The starting design was a 68-residue minibinder directed at an antibiotic biosynthesis monooxygenase from Actinomycetes. It lay with its second helix across a target surface made of helices, strands and loops. All structures and changes in binding described here were predicted, and none was measured.

Target sequence: MSSGPTAHASVLRHKAVPGRRDQLIEAWRRNMPEAVTDNDGHVAYVLCASFADPDELLIFQHYRSAADAQRFLGNPAYLKYLEESRDLLAGPPEVEPVEPLWSKGPVQDTVGPLNP

Starting design: GLSKAEKLERIDKGLAEAKRALAENRAAHAEAVRNGEKVDEVKVYVRGQMLALTIVDLKQQKREVEAQ

Structure prediction before any mutation:
Amino acid sequence: MSSGPTAHASVLRHKAVPGRRDQLIEAWRRNMPEAVTDNDGHVAYVLCASFADPDELLIFQHYRSAADAQRFLGNPAYLKYLEESRDLLAGPPEVEPVEPLWSKGPVQDTVGPLNP
Amino acid sequence: GLSKAEKLERIDKGLAEAKRALAENRAAHAEAVRNGEKVDEVKVYVRGQMLALTIVDLKQQKREVEAQ
């Protein structure tokens, strides 16, 4: 059993139409929390509102595998969130692929195996 | 089977293609918005996410091959 499993992670910047970030957050809150919480493929997910840009959300996502990551793109709650946000999004997200090196809690660097 | 060099060449080609496609997705969106064209924002976002995940996967594969 590996103590450092393969990482599939990114930092995303979601840009809302000016003045619409709160509406985008509300669309997210309606659709996403249960889907993420119940998704074994998500090792970590952190949604943040930027202090520097009032129209921007920052998201760290860490998936168990590449296959789990691709499968989530078809998740009904994710797609419903995007549909409800259609007029709130100011373009595609900026995505920075990253390698998680360490994390507190039940992620790939914790003692013992992660739940597959 | 492929040699180490051949695997790396395939991976690098895939990375270049995915990065180019991601840049094209962003540029096409920006141009459509600038021209006042109707944009399917869901399709644009999902494609962007798919390409980003492909890049992450290929970078991980490259690190594994390089570690030989």

Near the beginning of that helix, binder D40 formed a salt bridge with target R86, while V42, V44 and Y45 covered a target patch that included L82, P92 and P93. In the middle, binder Q49, A52, L53 and V56 faced a largely nonpolar stretch around target L73, V95 and P97. Farther along, binder D57 hydrogen-bonded to target H8, and R63 paired with target E99. The binder's first helix contributed through R26.

## Design 1: R26H/V44Y

R26H/V44Y came out behind the starting baseline in the prediction. Binder R26 had hydrogen-bonded to the backbone of target P93, and V44 had rested on target P92. The variant could not be placed reliably, so its contacts were unknown. Histidine may have been too short or tyrosine too bulky, but the pair did not separate those possibilities.

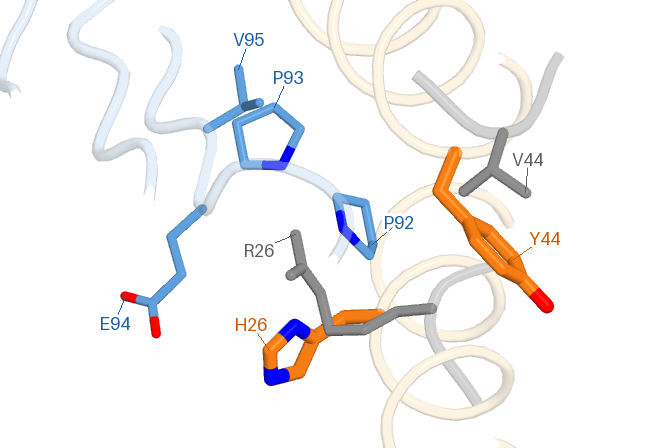
R26H/V44Y beside target P92 to V95, with old side chains gray, new ones orange and target residues blue. These views use one predicted model apiece and draw its polar contacts as dashes; the text counts only contacts that most of the models share.

## Design 2: E41K/V44W

Computed binding went down with E41K/V44W. Binder E41 had only grazed target R86, L89 and G91, and no dependable model showed where the new side chains went. Lysine would bring a positive charge near target R86, while tryptophan again put a large ring where a compact valine had met target P92. Either could have been costly.

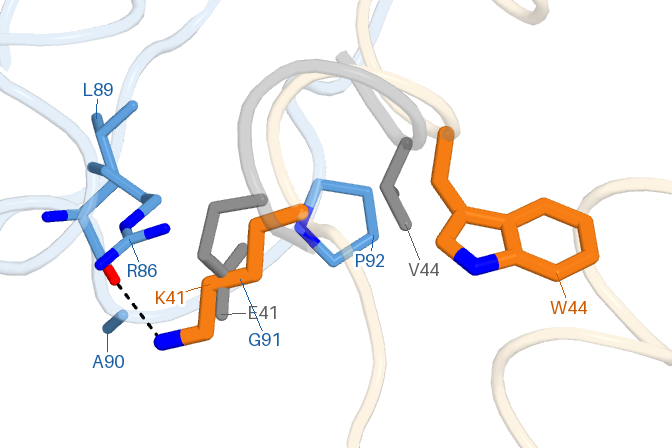
E41K/V44W with target R86, L89, G91 and P92.

## Design 3: E64Y

E64Y left predicted binding essentially unchanged and was not kept. At this position, late in the binder's second helix, neither glutamate nor tyrosine touched the target consistently, which probably explained the indifference to such different chemistry.

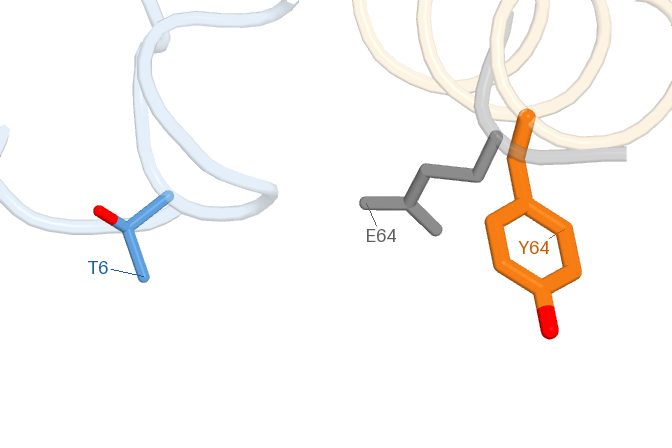
E64Y shown with target T6.

## Design 4: H29R/Q60L

H29R/Q60L ran about level with the baseline in silico. On the binder's first helix, arginine settled against target A90 and G91, which histidine had only brushed. Binder L60, like the glutamine before it, made only glancing contact around target A7. Elsewhere, binder M50 lost its backbone hydrogen bond to target Q70, and D57 came away from target A66. Gains and losses may have cancelled, and the baseline stayed.

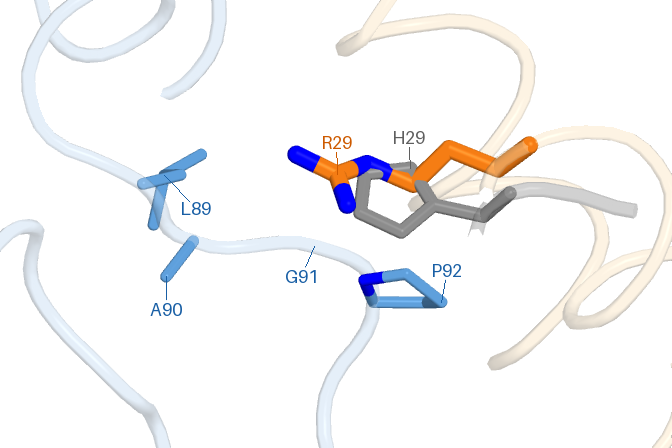
H29R beside target L89 to P92.

## Design 5: Q49V

Q49V was predicted to diminish binding. The binder's glutamine had lain against target L73 and P93, in the middle of the interface. Valine is chemically suited to such nonpolar neighbours, although it has less reach. With the variant's placement uncertain, the contacts offered no explanation.

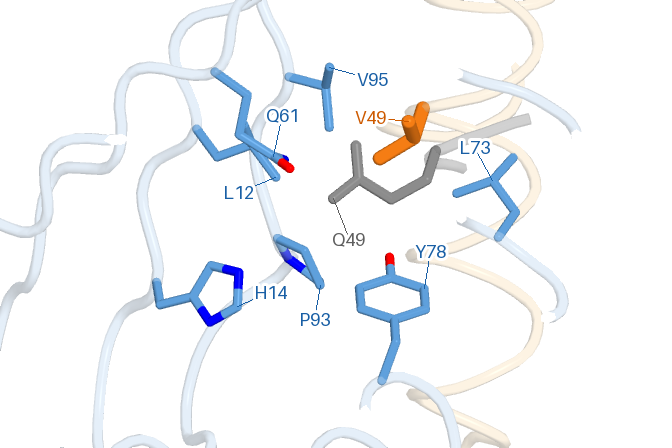
Q49V among target L73, Y78, P93 and V95.

## Design 6: V44S/Q49W/V56F

The triple mutation V44S/Q49W/V56F underperformed in silico. The original binder residues had touched target P92, the L73/P93 patch and the H8/P97 patch, respectively, and no trustworthy arrangement emerged for their replacements. Serine offers less nonpolar surface, and the aromatic rings may have crowded the helix, but no single mutation could be blamed.

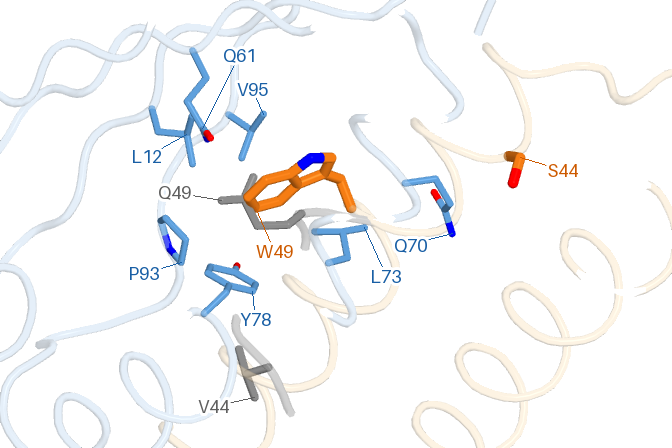
Q49W and V44S with target Q70, L73, Y78, P93 and V95.

## Design 7: Q49V/M50S

Q49V/M50S came out far ahead in the prediction and became the baseline. Binder V49 kept the contacts that glutamine had made with target L73 and P93. Binder S50 preserved methionine's backbone hydrogen bond to target Q70 and added a side-chain bond to the same residue.

Since Q49V alone had fallen behind, M50S made the difference in this background. A small hydroxyl side chain plausibly suited the target's glutamine amide better than a long, nonpolar methionine did. Whether serine needed the neighbouring valine was not tested.

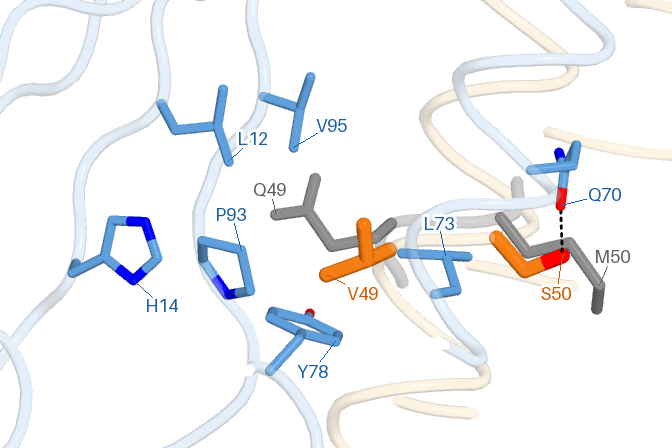
Q49V/M50S with target Q70, L73, P93 and V95.

## Design 8: R26H

With R26H alone, computed binding fell sharply. In the new baseline, binder R26 only skimmed target P93, E94 and V95, and the histidine variant had no well-defined position on the target. Such light contacts did not account for so large a loss, although arginine's reach or charge may have mattered.

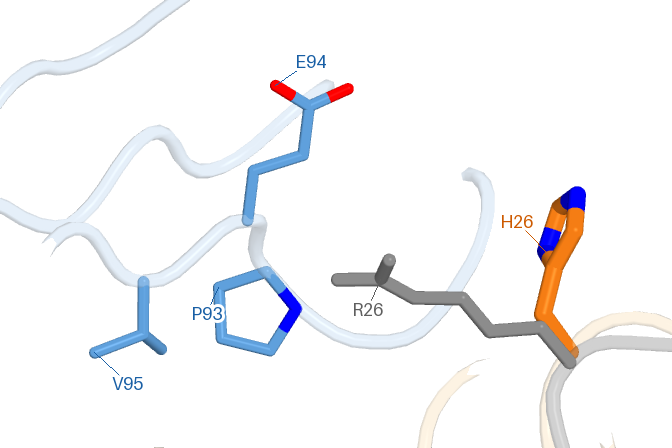
R26H overlaid on the baseline pose, beside target P93, E94 and V95.

## Design 9: V42I/L53R

V42I/L53R was expected to be a much weaker binder than the baseline. Binder V42 had leaned on target L82, E83 and R86, and L53 on target A69 and L73. The new complex was too uncertain to interpret. Putting a charged arginine into a nonpolar site seemed a likelier cause than lengthening valine by a carbon, though the two changes came together.

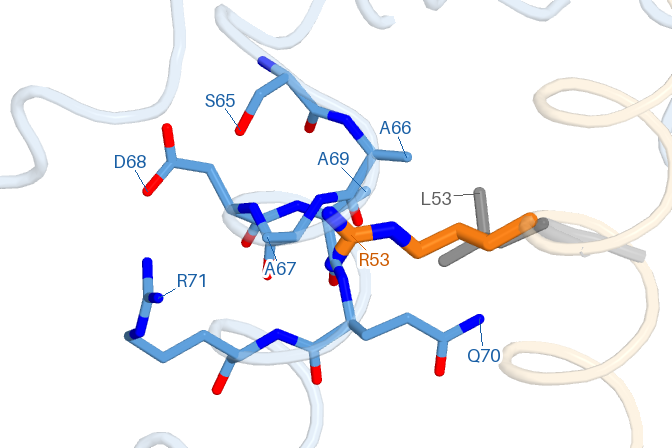
L53R overlaid on the baseline pose, along target S65 to R71.

## Design 10: A52K

A52K was predicted to boost binding and was carried forward. The binder's alanine had simply touched target V95, whereas lysine hydrogen-bonded to that residue's backbone. A long, flexible side chain ending in an amine can reach an exposed carbonyl on a strand, which probably helped here.

Other contacts shifted too. Binder Y45 gained a hydrogen bond to the backbone of target P93 while giving up its hydrogen bond and packing with target H14, and binder V42 lost touch with target R86.

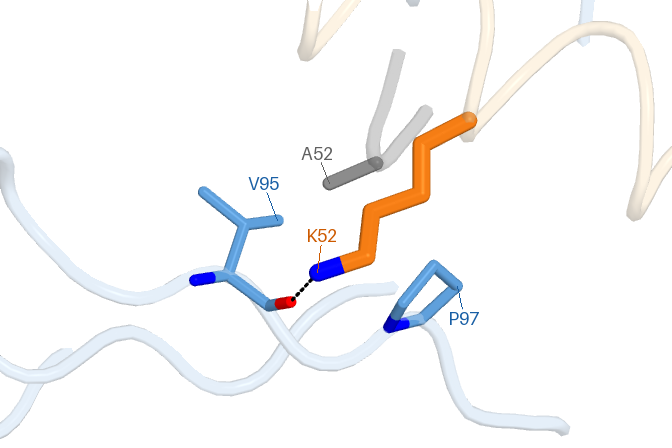
A52K beside target V95 and P97.

## Design 11: V42I/L53F/V56A

V42I/L53F/V56A outperformed the baseline in silico and replaced it. Binder L53 had been touching target A69 and P97, whereas phenylalanine lay against target H8, A69 and L73. The smaller binder A56 still reached target P97. Binder I42 retained valine's contact with target L82 but not with E83, and a close approach between two negative charges, binder D40 and target E83, disappeared.

Alanine may have made room for the ring one helical turn away, and reduced repulsion may also have helped, but the gain could only be assigned to the set.

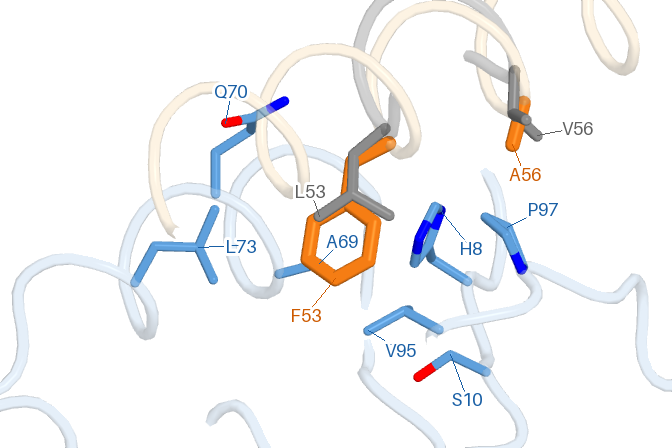
L53F and V56A with target H8, A69, L73 and P97.

## Design 12: F53W

F53W lowered computed binding. Tryptophan kept phenylalanine's contacts with target H8, A69 and L73, extended to target Y63, V95 and P97, and hydrogen-bonded to target S10. Binder V46 also picked up target L73. These richer contacts did not explain the loss, though accommodating the larger ring may have carried a cost in strain or desolvation.

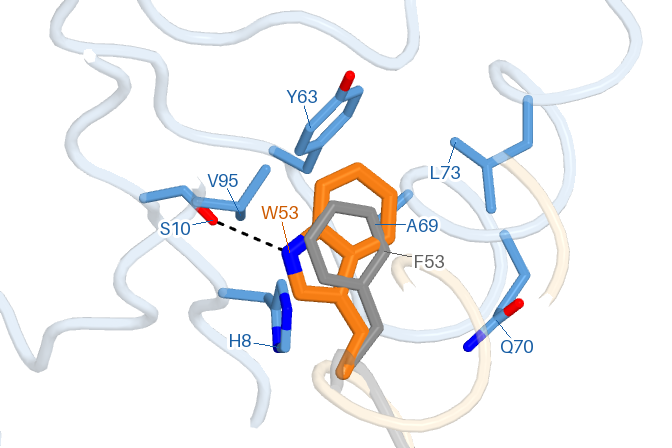
F53W among target H8, S10, Y63, A69, L73 and V95.

## Design 13: F53W/R63E

F53W/R63E also finished behind the baseline in the prediction. Tryptophan packed much as before, this time without the bond to target S10, and binder V46 again met target L73. Binder R63 had formed a salt bridge with target E99, so glutamate replaced an attraction with neighbouring negative charges. That looked unfavorable, but F53W had already lost ground alone, leaving the cost of R63E unresolved.

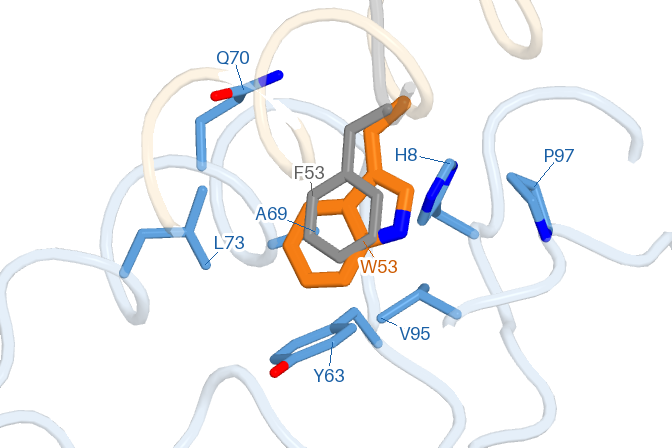
F53W with target H8, Y63, A69, L73, V95 and P97.

## Design 14: E64L

Computed binding held steady with E64L, and the baseline was retained. Binder E64 had by now acquired a hydrogen bond to target S3, which leucine exchanged for packing against target P5. At this edge of the interface, polar and nonpolar contacts seemed about equally useful.

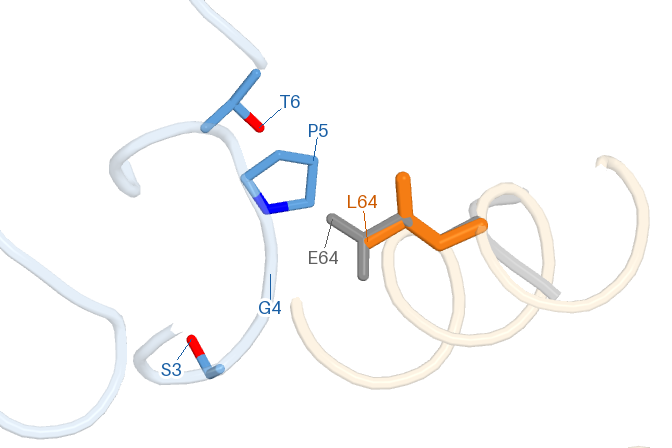
E64L beside target S3 to T6.

## Design 15: F53L/Q60R

F53L/Q60R made no appreciable difference to predicted binding and was not adopted. Binder L53 kept the ring's contacts with target A69 and L73, and traded target H8 for Q70 and P97. Binder R60 rested on target T6, as glutamine had. Unless the two mutations offset each other, an aromatic ring was not essential at binder position 53.

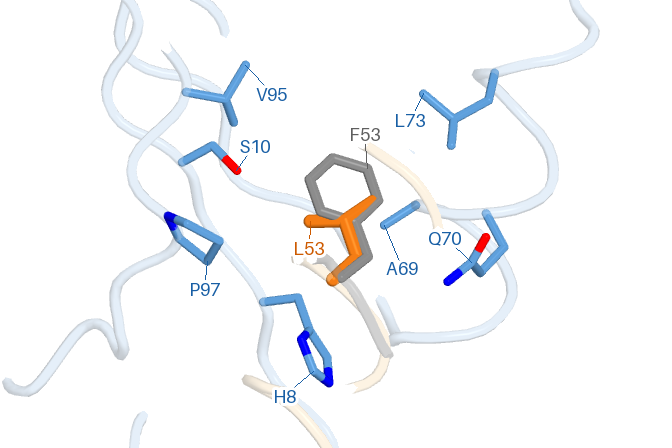
F53L among target H8, A69, Q70, L73 and P97.

## Design 16: I42K/Y45Q

I42K/Y45Q was predicted to diminish binding greatly. Binder I42 and Y45 had both covered target L82, and the tyrosine had also lain against target P92 and P93 while hydrogen-bonding to the latter's backbone. No reliable placement was found for the variant. Two flexible polar side chains were probably poor substitutes on this nonpolar patch, although their shares of the loss were unknown.

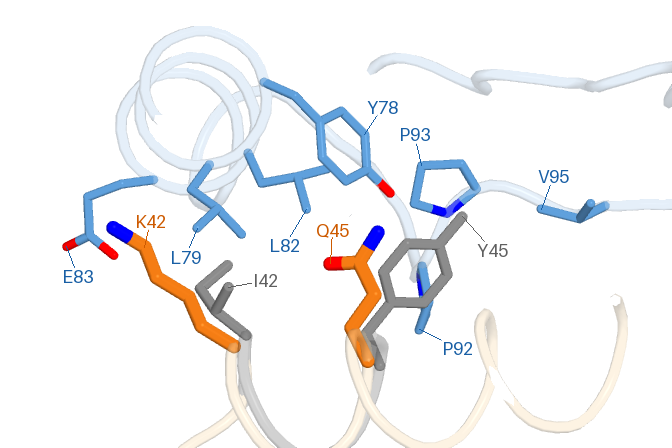
I42K/Y45Q overlaid on the baseline pose, with target L82, E83, P92 and P93.

## The resulting design

The best overall was design 11, which carried V42I/Q49V/M50S/A52K/L53F/V56A relative to the start. It was expected to be a far stronger binder than the starting design, and its interface was predicted with confidence.

Final sequence: GLSKAEKLERIDKGLAEAKRALAENRAAHAEAVRNGEKVDEIKVYVRGVSLKFTIADLKQQKREVEAQ

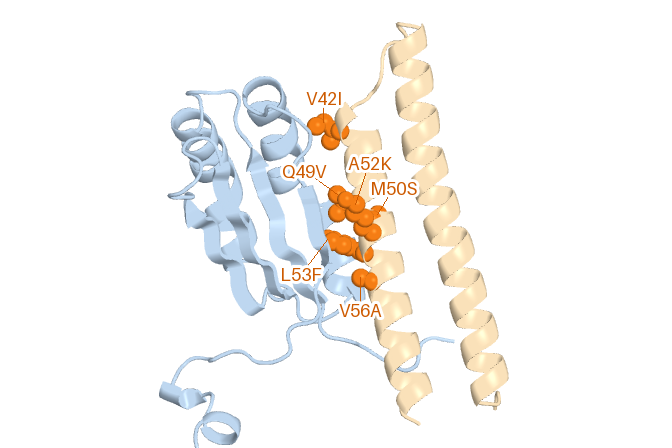
The whole final complex, with the target pale blue, the binder pale orange and side chains that differ from the start as orange spheres.

The predictions favored a second helix that presented nonpolar side chains of well-matched size. Binder I42 and Y45 covered the target's L82/P92/P93 patch, V49 met target L73 and V95, and a small A56 sat against target P97. Binder position 53 suited phenylalanine, or apparently leucine, against target A69 and L73.

Around that core, they favored specific polar partners. The best supported were serine at binder position 50, alongside V49, for target Q70, and lysine at 52 for the backbone of target V95. Binder T54 also bonded to target Q70, and R63 paired with target E99. Arginine was strongly preferred to histidine at binder position 26, while positions 60 and 64 tolerated the substitutions tried.

The predictions argued against tryptophan at binder position 53, despite its extensive contacts. With less certainty, because these mutations came in combinations, they also argued against large rings at 44, 49 or 56, a charge at 53, polar replacements at 42 and 45, and an acidic side chain facing target E99.